A tyrosine closes the short, proline-rich loop at the centre of this site, offering both an aromatic ring and a polar hydroxyl to whatever docks there. The target is the polymerase beta nucleotidyltransferase domain-containing protein from Bacteria, and the binder is a 94-residue minibinder. Structures and binding changes alike are computed by models that predict and score interfaces; nothing here is measured, and whether any design binds in reality is unknown.

Target sequence: MKSGLSKKTLEKINTVFQQHPEIKTVRLFGSRAIGNYRKNSDIDLALTGKLNDQLLNRIYHELDELPLPYLFDVKIYSQISHAGLKKHIKFFGKEIYSKKQSKERRRLAKSLNPIKKRN

Starting binder sequence: NLDLSEIEGADYVEAENENGDYLSFAVKDGTYHFSLKAASSGDYVYVESDSHEVFLLMKRSLRAFKEGDLDEAFEYAEKAAASSPRAYVRRKSQ

This is the structural model for those sequences.
Amino acid sequence: MKSGLSKKTLEKINTVFQQHPEIKTVRLFGSRAIGNYRKNSDIDLALTGKLNDQLLNRIYHELDELPLPYLFDVKIYSQISHAGLKKHIKFFGKEIYSKKQSKERRRLAKSLNPIKKRN
Amino acid sequence: NLDLSEIEGADYVEAENENGDYLSFAVKDGTYHFSLKAASSGDYVYVESDSHEVFLLMKRSLRAFKEGDLDEAFEYAEKAAASSPRAYVRRKSQ
């Protein structure tokens, strides 16, 4: 089984990332990425991009405010010093958000509506 | 305790510590369902609400519970209950 998080729930979580252009990717890691999570497991997230601690704290607060019962743990991937954790995220992490994919969807949506904009 | 099978489509957290204290927290269609029970005393709080303020108190209770502070977890749970017309609080008699 995947993460124990529905598509609808992941979409709510991704709305936070969509508001921050500094985020390049977000990977789910830990027990929810492996599939051995418990009913009280946190949502563990590793972020890449042009990030600092101040922005990370803002993202954490916005996630915590979502109308979801889960607790979140967020990390900046490049700042992780523990080699085992970095390897775990790299090999077992699941990408749940990509700025590149978001741009591709926006490009496709524009191409599907060109007639209305041509007047 | 909330049963996930009875709340279709809910996001749900259930936690139990080594003392047997139990917490459940579910969100479905904008409605928040929360319970907290102390194993030794039988103290119990149940709260149902659609208020964001009450939801935040439930989240603080969950965080305190997971950090091992049962007294703080109950403090927040009781504040949540006091702010909801759909709440039940049972105190252990002395």
């Amino acid at each position: 089984m995947k993460s124990g998080l529905s598509k609808k729930t992941l979409e709510k979580i991704n709305t936070v990332f969509q508001q921050h252009p500094e985020i390049k990717t977000v990977r789910l890691f830990g027990s929810r990425a492996i599939g051995n999570y418990r009913k009280n497991s946190d949502i563990d997230l590793a972020l890449t991009g042009k990030l600092n601690d101040q922005l990370l704290n803002r993202i954490y607060h916005e996630l915590d405010e979502l109308p979801l019962p889960y607790l979140f743990d967020v990390k900046i991937y490049s700042q992780i010093s523990h080699a085992g954790l970095k390897k775990h995220i790299k090999f077992f992490g699941k990408e749940i958000y990509s700025k590149k994919q978001s741009k591709e969807r926006r490009r496709l949506a524009k191409s599907l509506n060109p007639i209305k904009k041509r007047n | 305790n909330l049963d996930l099978s009875e709340i279709e489509g809910a996001d749900y957290v259930e936690a139990e510590n080594e003392n047997g204290d139990y917490l459940s927290f579910a969100v479905k269609d904008g409605t928040y369902h929360f319970s907290l029970k102390a194993a030794s005393s039988g103290d119990y709080v149940y709260v149902e609400s659609d208020s964001h303020e009450v939801f935040l108190l439930m989240k603080r209770s969950l965080r305190a519970f997971k950090e091992g502070d049962l007294d703080e977890a109950f403090e927040y749970a009781e504040k949540a209950a006091a702010s909801s017309p759909r709440a039940y609080v049972r105190r252990k008699s002395q």

The tyrosine is target Y70. It follows L66, P67, L68 and P69, a greasy stretch flanked by acidic D64 and E65 on one side and L71 on the other. A second loop supplies K39, N40 and D42, and T9 sits on a nearby helix. In the starting model, binder strand 1 (D11, V13, E14) runs along T9, Y70 and the K39-N40 loop. Strands 2 and 3 (F25, V27, Y32) cover the prolines, while helix 1 (F55, K59, L62, R63, K66) spans the region from D64 to L71 and reaches N40 and D42. This design is the first template.

## Trial 1: F55->K and L62->F

What F55->K and L62->F together do to predicted binding is weaken it, by a large margin. Both positions lie on binder helix 1. In the template, F55 lies against target L66, P67 and L68, and L62 against L71. The model places neither replacement confidently, so no new contacts can be read. A likely factor is that lysine puts a charge where an aromatic ring meets a greasy loop, but the pair is not separated. The template stays.

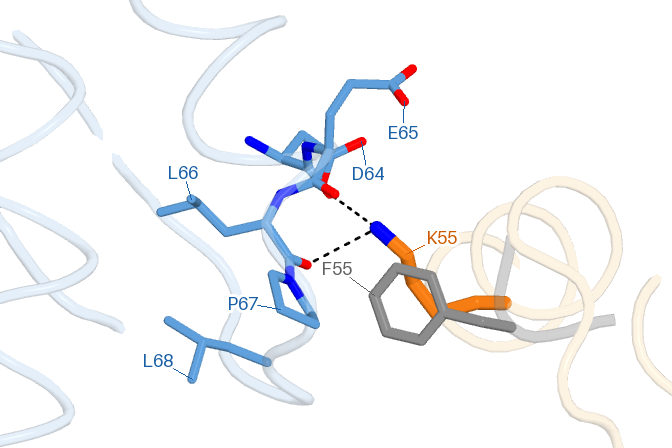
F55->K on the binder near target residues D64, E65, L66, P67 and L68, with the old side chain gray, the new one orange and the target blue. The close-ups each come from a single predicted structure, whose polar contacts are dashed; the text goes by what most predictions agree on, which may be fewer bonds.

## Trial 2: D11->M, V13->L and A15->E

Logged: D11->M, V13->L and A15->E. Predicted affinity for the target is much worse. All three sit on binder strand 1. D11 hydrogen-bonds to target T9 and Y70 and also touches L68 and P69; V13 rests on N40, P69 and Y70; A15 touches N40. The variant yields no trustworthy pose. Methionine cannot replace the charge and hydrogen bonding of aspartate, which may contribute, though the shares of the three substitutions are unknown. The template is unchanged.

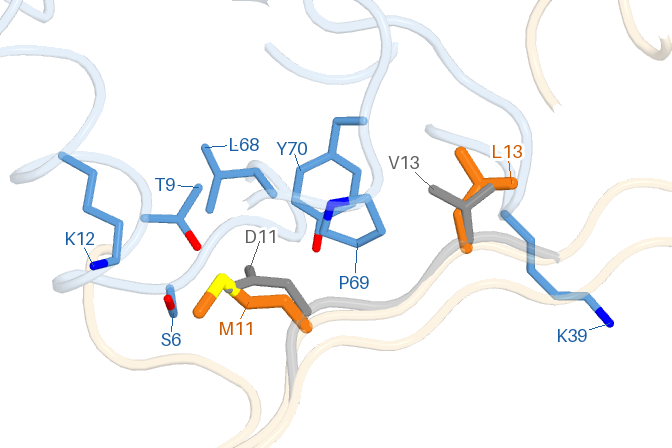
D11->M and V13->L on the binder, beside target residues T9, K39, L68, P69 and Y70.

## Trial 3: E14->V, L56->S and K59->N

In the variant carrying E14->V, L56->S and K59->N, predicted recognition of the target is far poorer. On strand 1, E14 pairs with target K39 through both its backbone and its charge, and its backbone also bonds to N40. On helix 1, L56 only grazes E65, whereas K59 forms a salt bridge with D64, hydrogen-bonds to the backbone of D64, L68 and Y70, and lies against P69 and L71. The new contacts cannot be read with confidence. Valine and asparagine both remove a charge that faces an opposite one, a plausible reason for the loss. The template stays.

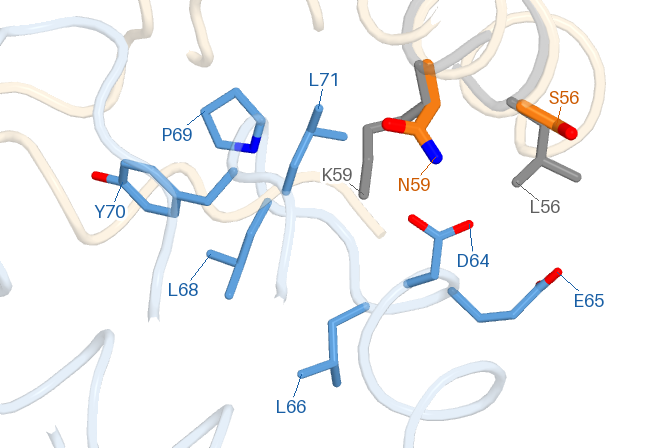
K59->N and L56->S, with the variant laid onto the earlier design's pose, near target residues D64, E65, L68, Y70 and L71.

## Trial 4: N19->K

Predicted binding of the target after N19->K remains comparable. N19 is in a binder loop with no lasting contact to the target, and the lysine makes none either. A polar residue gives way to a charged one away from the interface, which fits the flat result. The substitution is not carried forward.

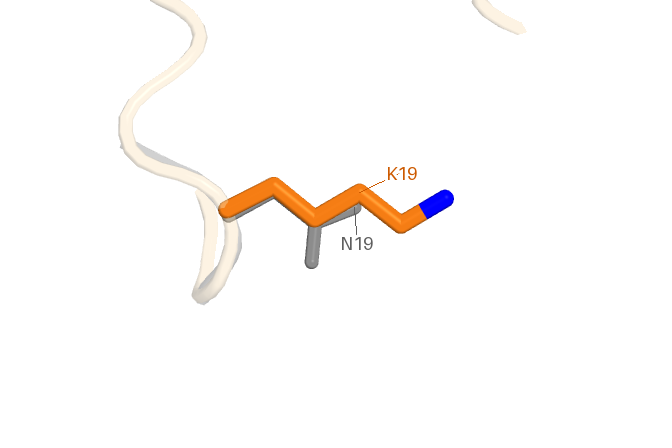
N19->K on the binder, with no target residue close enough to be drawn.

## Trial 5: D11->H

What D11->H does to predicted binding is weaken it severely. This is a single substitution, so the loss belongs to this position. The template's aspartate, on strand 1, hydrogen-bonds to target T9 and Y70 and touches L68 and P69. The histidine variant has no confident placement, so the fate of those bonds is unclear. Histidine is bulkier and lacks aspartate's negative charge, and either difference could matter. The template still holds D11.

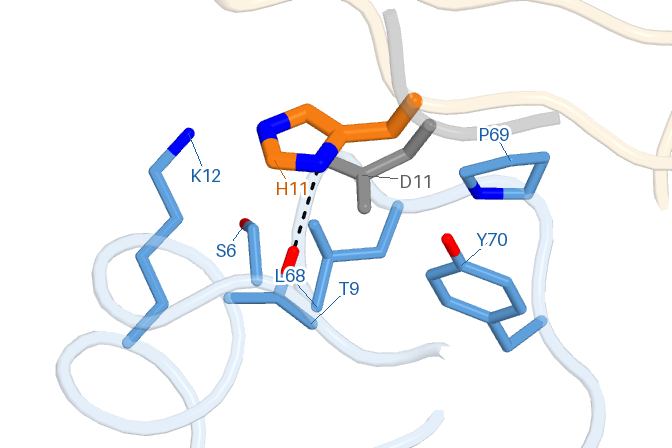
D11->H on the binder, facing target residues T9, K12, L68, P69 and Y70.

## Trial 6: D3->N and Y12->Q

Logged: D3->N and Y12->Q. Predicted affinity for the target is improved. D3 lies in a loop and contacts nothing on the target, before or after. Y12, on strand 1, only brushes target K39, P69 and Y70, and Q12 does the same. The contacts therefore do not explain the gain, and neither substitution can be credited separately. Glutamine is smaller and more polar than tyrosine, which may suit a position at the margin of the interface. Both changes enter the template.

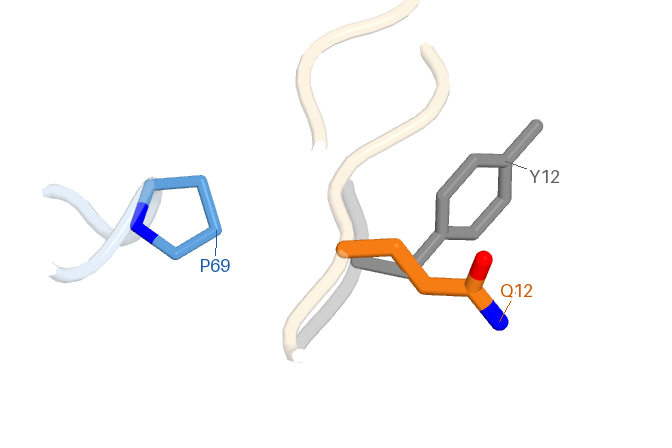
Y12->Q on the binder, next to target residue P69.

## Trial 7: A15->P, V27->A and L62->I

In the A15->P, V27->A and L62->I variant, predicted recognition of the target is much poorer. A15, on strand 1, has only a light touch on target N40. V27, on strand 2, fills space against P67, L68 and P69, and L62, on helix 1, rests on L71. None of the new side chains is placed confidently. Alanine offers less greasy surface to the proline loop than valine, and proline cannot donate a backbone hydrogen bond within a strand; either may contribute. The template is kept.

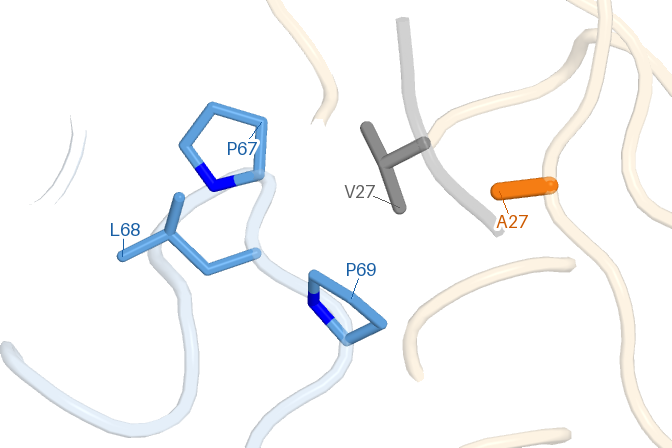
V27->A on the binder, against target residues P67, L68 and P69.

## Trial 8: D11->V, V27->P and H52->Y

Predicted binding of the target after D11->V, V27->P and H52->Y deteriorates sharply. D11 supplies the hydrogen bonds to target T9 and Y70, V27 covers P67, L68 and P69, and H52, on helix 1, lies against E65. The variant's pose is not reliable enough to show what replaces these contacts. Valine has no polar group with which to replace the aspartate's hydrogen bonds, a likely part of the loss, but three substitutions are mixed here. The template does not change.

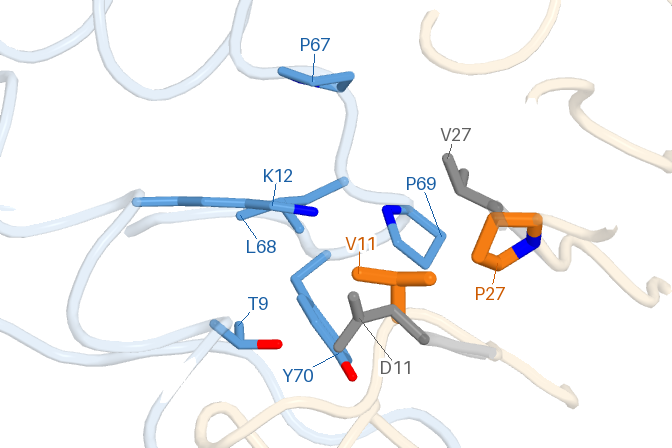
D11->V and V27->P, with the variant laid onto the earlier design's pose, near target residues T9, P67, L68, P69 and Y70.

## Trial 9: Y32->H and R63->I

What Y32->H and R63->I do to predicted binding is weaken it greatly. Y32, on strand 3, lies against target P67. R63, on helix 1, forms a salt bridge with D64, hydrogen-bonds to Y60 and also touches L71. Neither new residue has a dependable position. Isoleucine could still offer bulk to L71 but has no charge for D64, which probably costs something; the effect of histidine cannot be separated. The template remains.

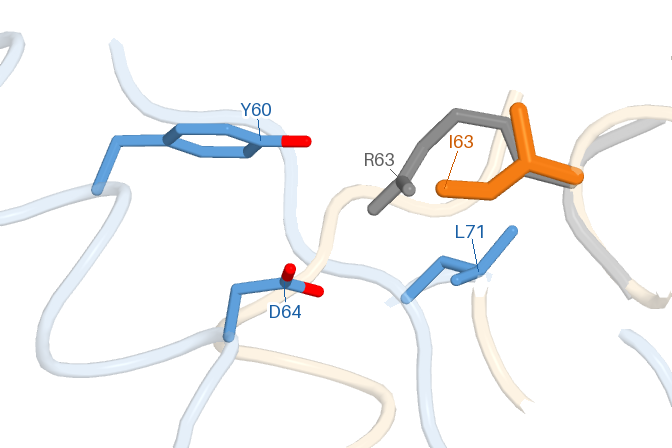
R63->I, with the variant laid onto the earlier design's pose, near target residues Y60, D64 and L71.

## Trial 10: R63->H and K66->L

Logged: R63->H and K66->L. Predicted affinity for the target is far worse. This time the pose is readable. H63 keeps a hydrogen bond to target D64 and its contact with L71, but loses the salt bridge and the bond to Y60. K66, further along helix 1, bonds to the backbone of N40 and forms a salt bridge with D42; L66 gives up both and turns to L71. D11 also loses its contact with L68. Trading charged partnerships for greasy contact appears unfavorable here, though the two changes are not separated. The template stays.

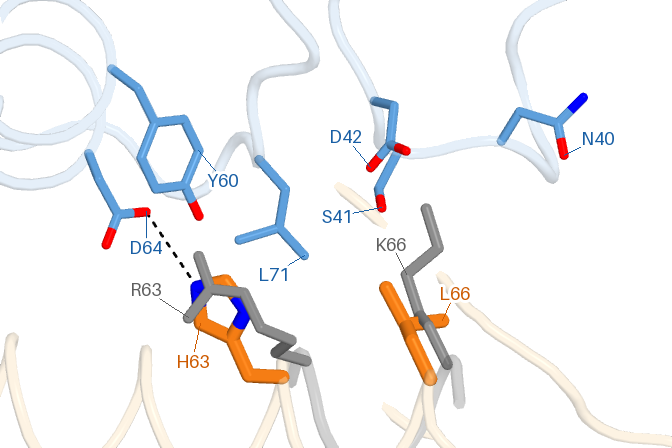
R63->H and K66->L on the binder, near target residues N40, D42, Y60, D64 and L71.

## Trial 11: L62->Y

In the L62->Y variant, predicted recognition of the target is better. Position 62 is on helix 1, where leucine rests on target L71. Tyrosine keeps that same contact and forms no new one that the model reports. Its larger, aromatic side chain may simply cover L71 more fully, though the contacts alone do not prove it. As the only substitution, it takes the credit, and Y62 joins the template.

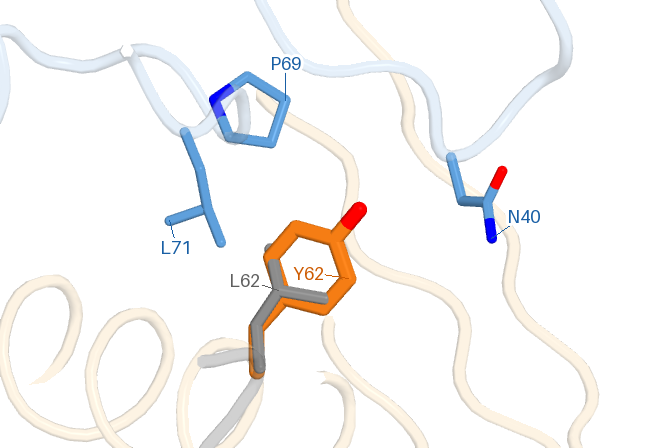
L62->Y on the binder, near target residues N40, P69 and L71.

## Trial 12: D11->M, L56->M and K66->R

Predicted binding of the target after D11->M, L56->M and K66->R deteriorates strongly. M11 still touches target L68, P69 and Y70 but loses T9 and both hydrogen bonds. M56 gains contact with D64 and E65, where leucine only grazes E65. R66 keeps every contact of the lysine: N40, D42 and L71. Elsewhere, E14 loses its links to K39 while V13 picks up N40. The loss of polar contacts around D11 and E14 plausibly outweighs the added greasy contact. The template is unchanged.

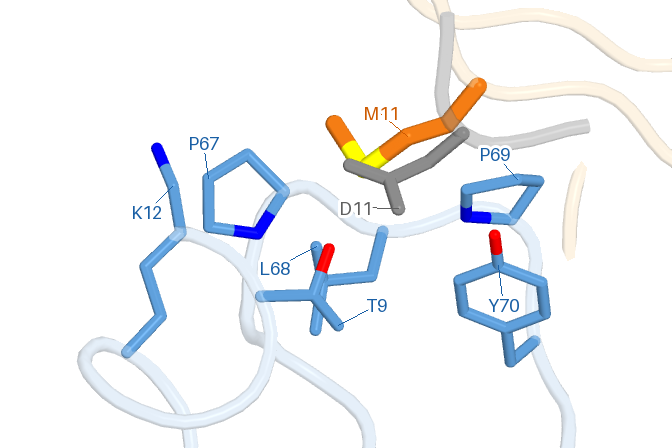
D11->M on the binder, facing target residues T9, L68, P69 and Y70.

## Trial 13: F25->W

What F25->W does to predicted binding is weaken it by a large margin. F25, on strand 2, lies against target P69, and the tryptophan does too. F55 even gains a contact with E65. The listed contacts therefore do not account for the loss; tryptophan's greater size may fit poorly in a space that suits phenylalanine. As a lone substitution, it shows that position 25 is sensitive in the model. F25 stays in the template.

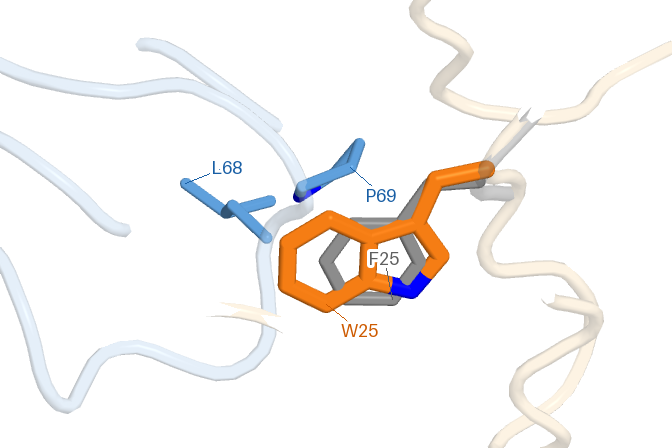
F25->W on the binder, beside target residues L68 and P69.

## Trial 14: E14->K, F55->L and K66->R

Logged: E14->K, F55->L and K66->R. Predicted affinity for the target is worse, though not drastically so. K14 keeps a backbone hydrogen bond with target K39 but loses the salt bridge and the bond to N40. L55 only skims E65, L66, P67 and L68, where phenylalanine makes fuller contact with the last three. R66 again keeps the contacts of K66, while K59 loses L71. Lysine at 14 sets like charges near each other, a probable cost, but the shares are not resolved. The template is kept.

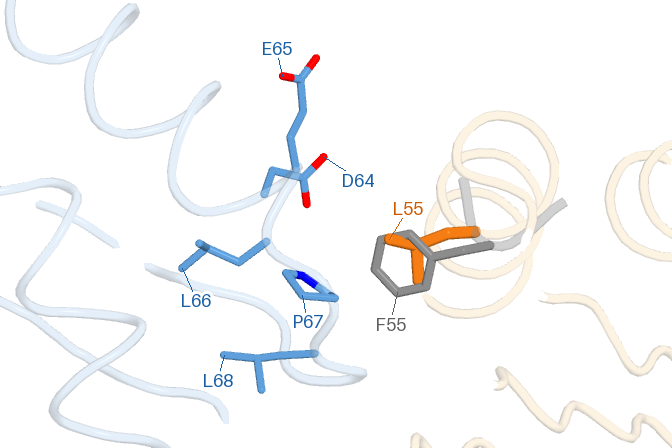
F55->L on the binder, near target residues D64, E65, L66, P67 and L68.

## Trial 15: S24->G

In the S24->G variant, predicted recognition of the target is intact, about equal to the template's. S24 is on strand 2 but has no settled contact with the target, and neither does the glycine. Removing a small side chain that touches nothing on the target fits a neutral result. The template keeps S24.

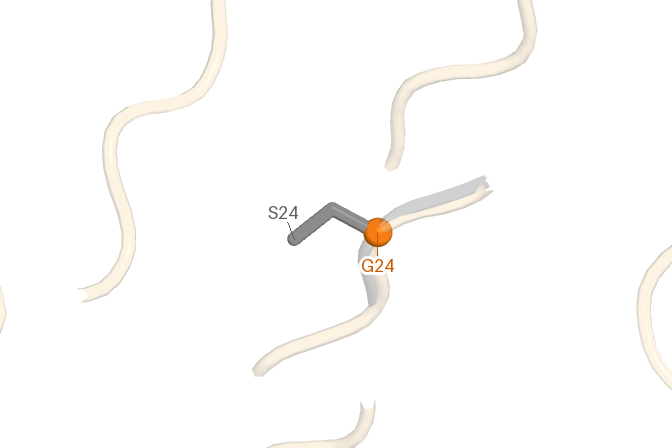
S24->G on the binder, with no target residue close enough to be drawn.

## Trial 16: D11->E and F55->Y

Predicted binding of the target after D11->E and F55->Y deteriorates greatly. D11 bonds to target T9 and Y70, and F55 lies against L66, P67 and L68. Neither replacement is placed with confidence. Glutamate keeps the negative charge but is longer, and tyrosine adds a hydroxyl to a ring that faces greasy residues; either may disturb the fit, and the trial cannot say which. The template stays.

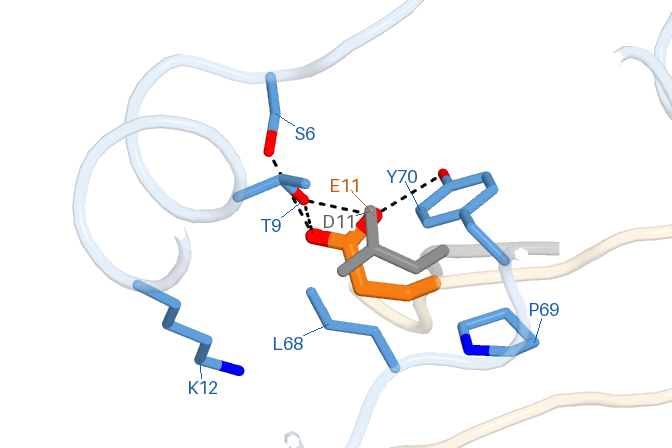
D11->E on the binder, near target residues S6, T9, K12, P69 and Y70.

## Trial 17: D11->E, Q12->E and H33->T

What D11->E, Q12->E and H33->T do to predicted binding is weaken it heavily. E11 keeps hydrogen bonds to target T9 and Y70 and adds one to S6, but no longer packs against T9 or L68. E12 brushes the same residues as Q12, and position 33, on strand 3, touches nothing in either form. Meanwhile E14 loses its contacts with K39, and V13 gains N40. Glutamate's extra length may shift the strand, though the combination leaves this open. The template does not change.

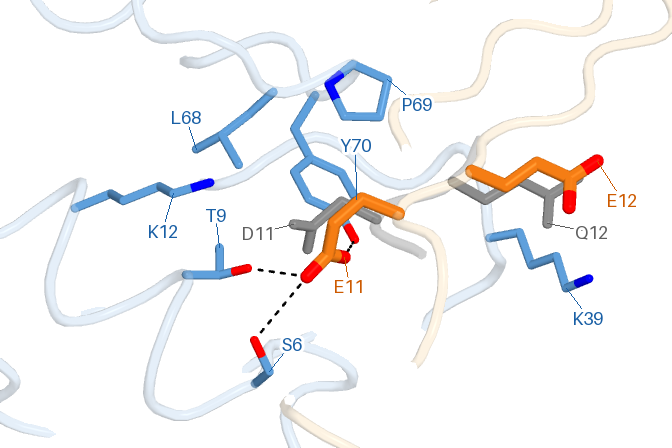
D11->E and Q12->E on the binder, near target residues S6, T9, K39, P69 and Y70.

## Trial 18: D11->E, Q12->E and K28->Q

Logged: D11->E, Q12->E and K28->Q. Predicted affinity for the target is again far worse. E11 now bonds to target T9, forms a salt bridge with K12 and touches L68, but loses its contacts with P69 and Y70. The backbone of A10 bonds to Y70 instead. E12 still only brushes its neighbours, and position 28, on strand 2, has no target contact before or after. E14 loses its backbone bond with K39, and V13 gains N40. A new salt bridge does not offset the total change, perhaps because the longer side chain displaces the original contacts. The template is retained.

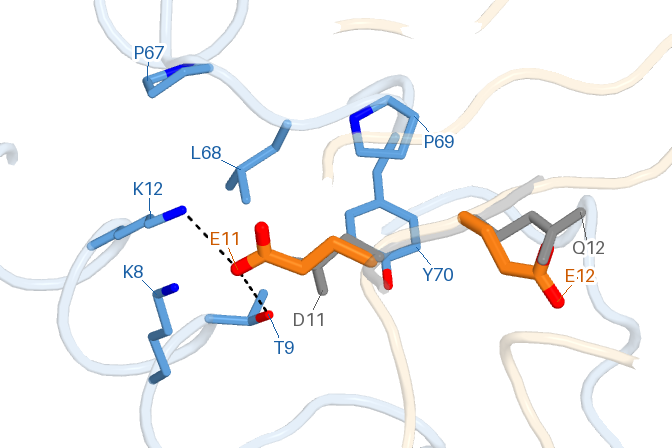
D11->E and Q12->E on the binder, near target residues T9, K12, L68, P69 and Y70.

## Trial 19: L2->E, S24->G and S40->K

In the L2->E, S24->G and S40->K variant, predicted recognition of the target is better. Positions 2 and 40 are in loops and 24 is on strand 2; none holds a steady contact with the target in either form. The contacts therefore do not explain the gain. S24->G alone is neutral in an earlier trial, but the shares of the other two are not separated. Replacing greasy L2 with a charged residue may suit an exposed loop. All three substitutions enter the template.

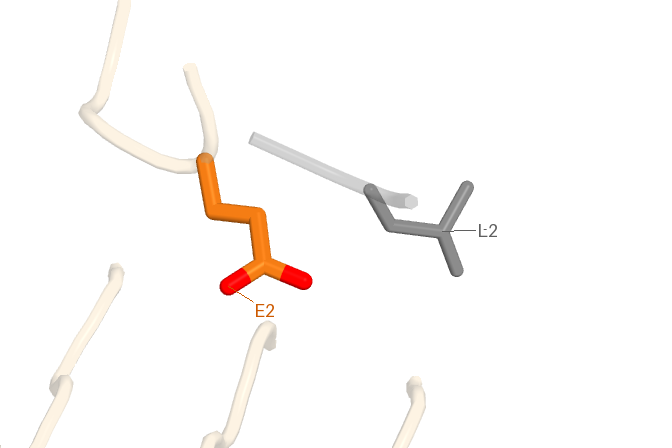
L2->E, with the old binder laid onto the new pose and no target residue close enough to be drawn.

## Final design and what the target wants

The last template is the overall best, predicted to bind far better than the starting design. It carries D3->N, Y12->Q, L62->Y, L2->E, S24->G and S40->K.

Final binder sequence: NENLSEIEGADQVEAENENGDYLGFAVKDGTYHFSLKAAKSGDYVYVESDSHEVFLLMKRSYRAFKEGDLDEAFEYAEKAAASSPRAYVRRKSQ

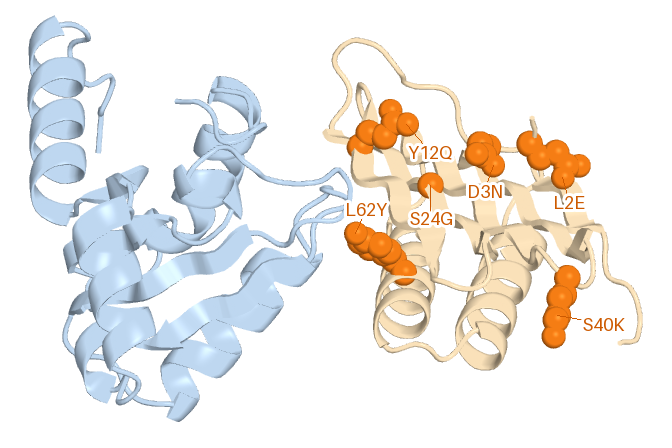
The whole final complex, with the target pale blue, the binder pale orange and the side chains that differ from the start shown as orange spheres.

The predictions favor a binder that meets this site with greasy side chains over the proline loop and charged ones around its rim.

At position 11, they favor a short, acidic side chain facing target T9 and Y70. Histidine alone is costly, and every combination containing methionine, valine or glutamate there also scores far worse. Keeping the charge with glutamate is not enough in the combinations tried.

Over L66 to P69, the models favor F25, V27, Y32 and F55. Tryptophan at 25 is clearly unfavorable by itself. Changes at the other three all accompany losses, but always alongside other substitutions, so their individual weight is uncertain. Against L71, tyrosine at 62 is the one contact-making substitution with a clear predicted benefit of its own.

Around the rim, basic K59 and R63 suit acidic D64, K66 suits D42 and the backbone of N40, and acidic E14 suits K39. Removing these charges is best avoided, although no trial isolates one of them. Arginine at 66 preserves the contacts, but it appears only in losing combinations, so its own effect is unknown.

Away from the interface, the predictions tolerate change: N19->K and S24->G are neutral, and some sets of substitutions with little or no target contact improve the score for reasons the contacts do not show. The safest reading is to hold the contacting core steady and to explore the periphery, testing changes singly where the cause matters.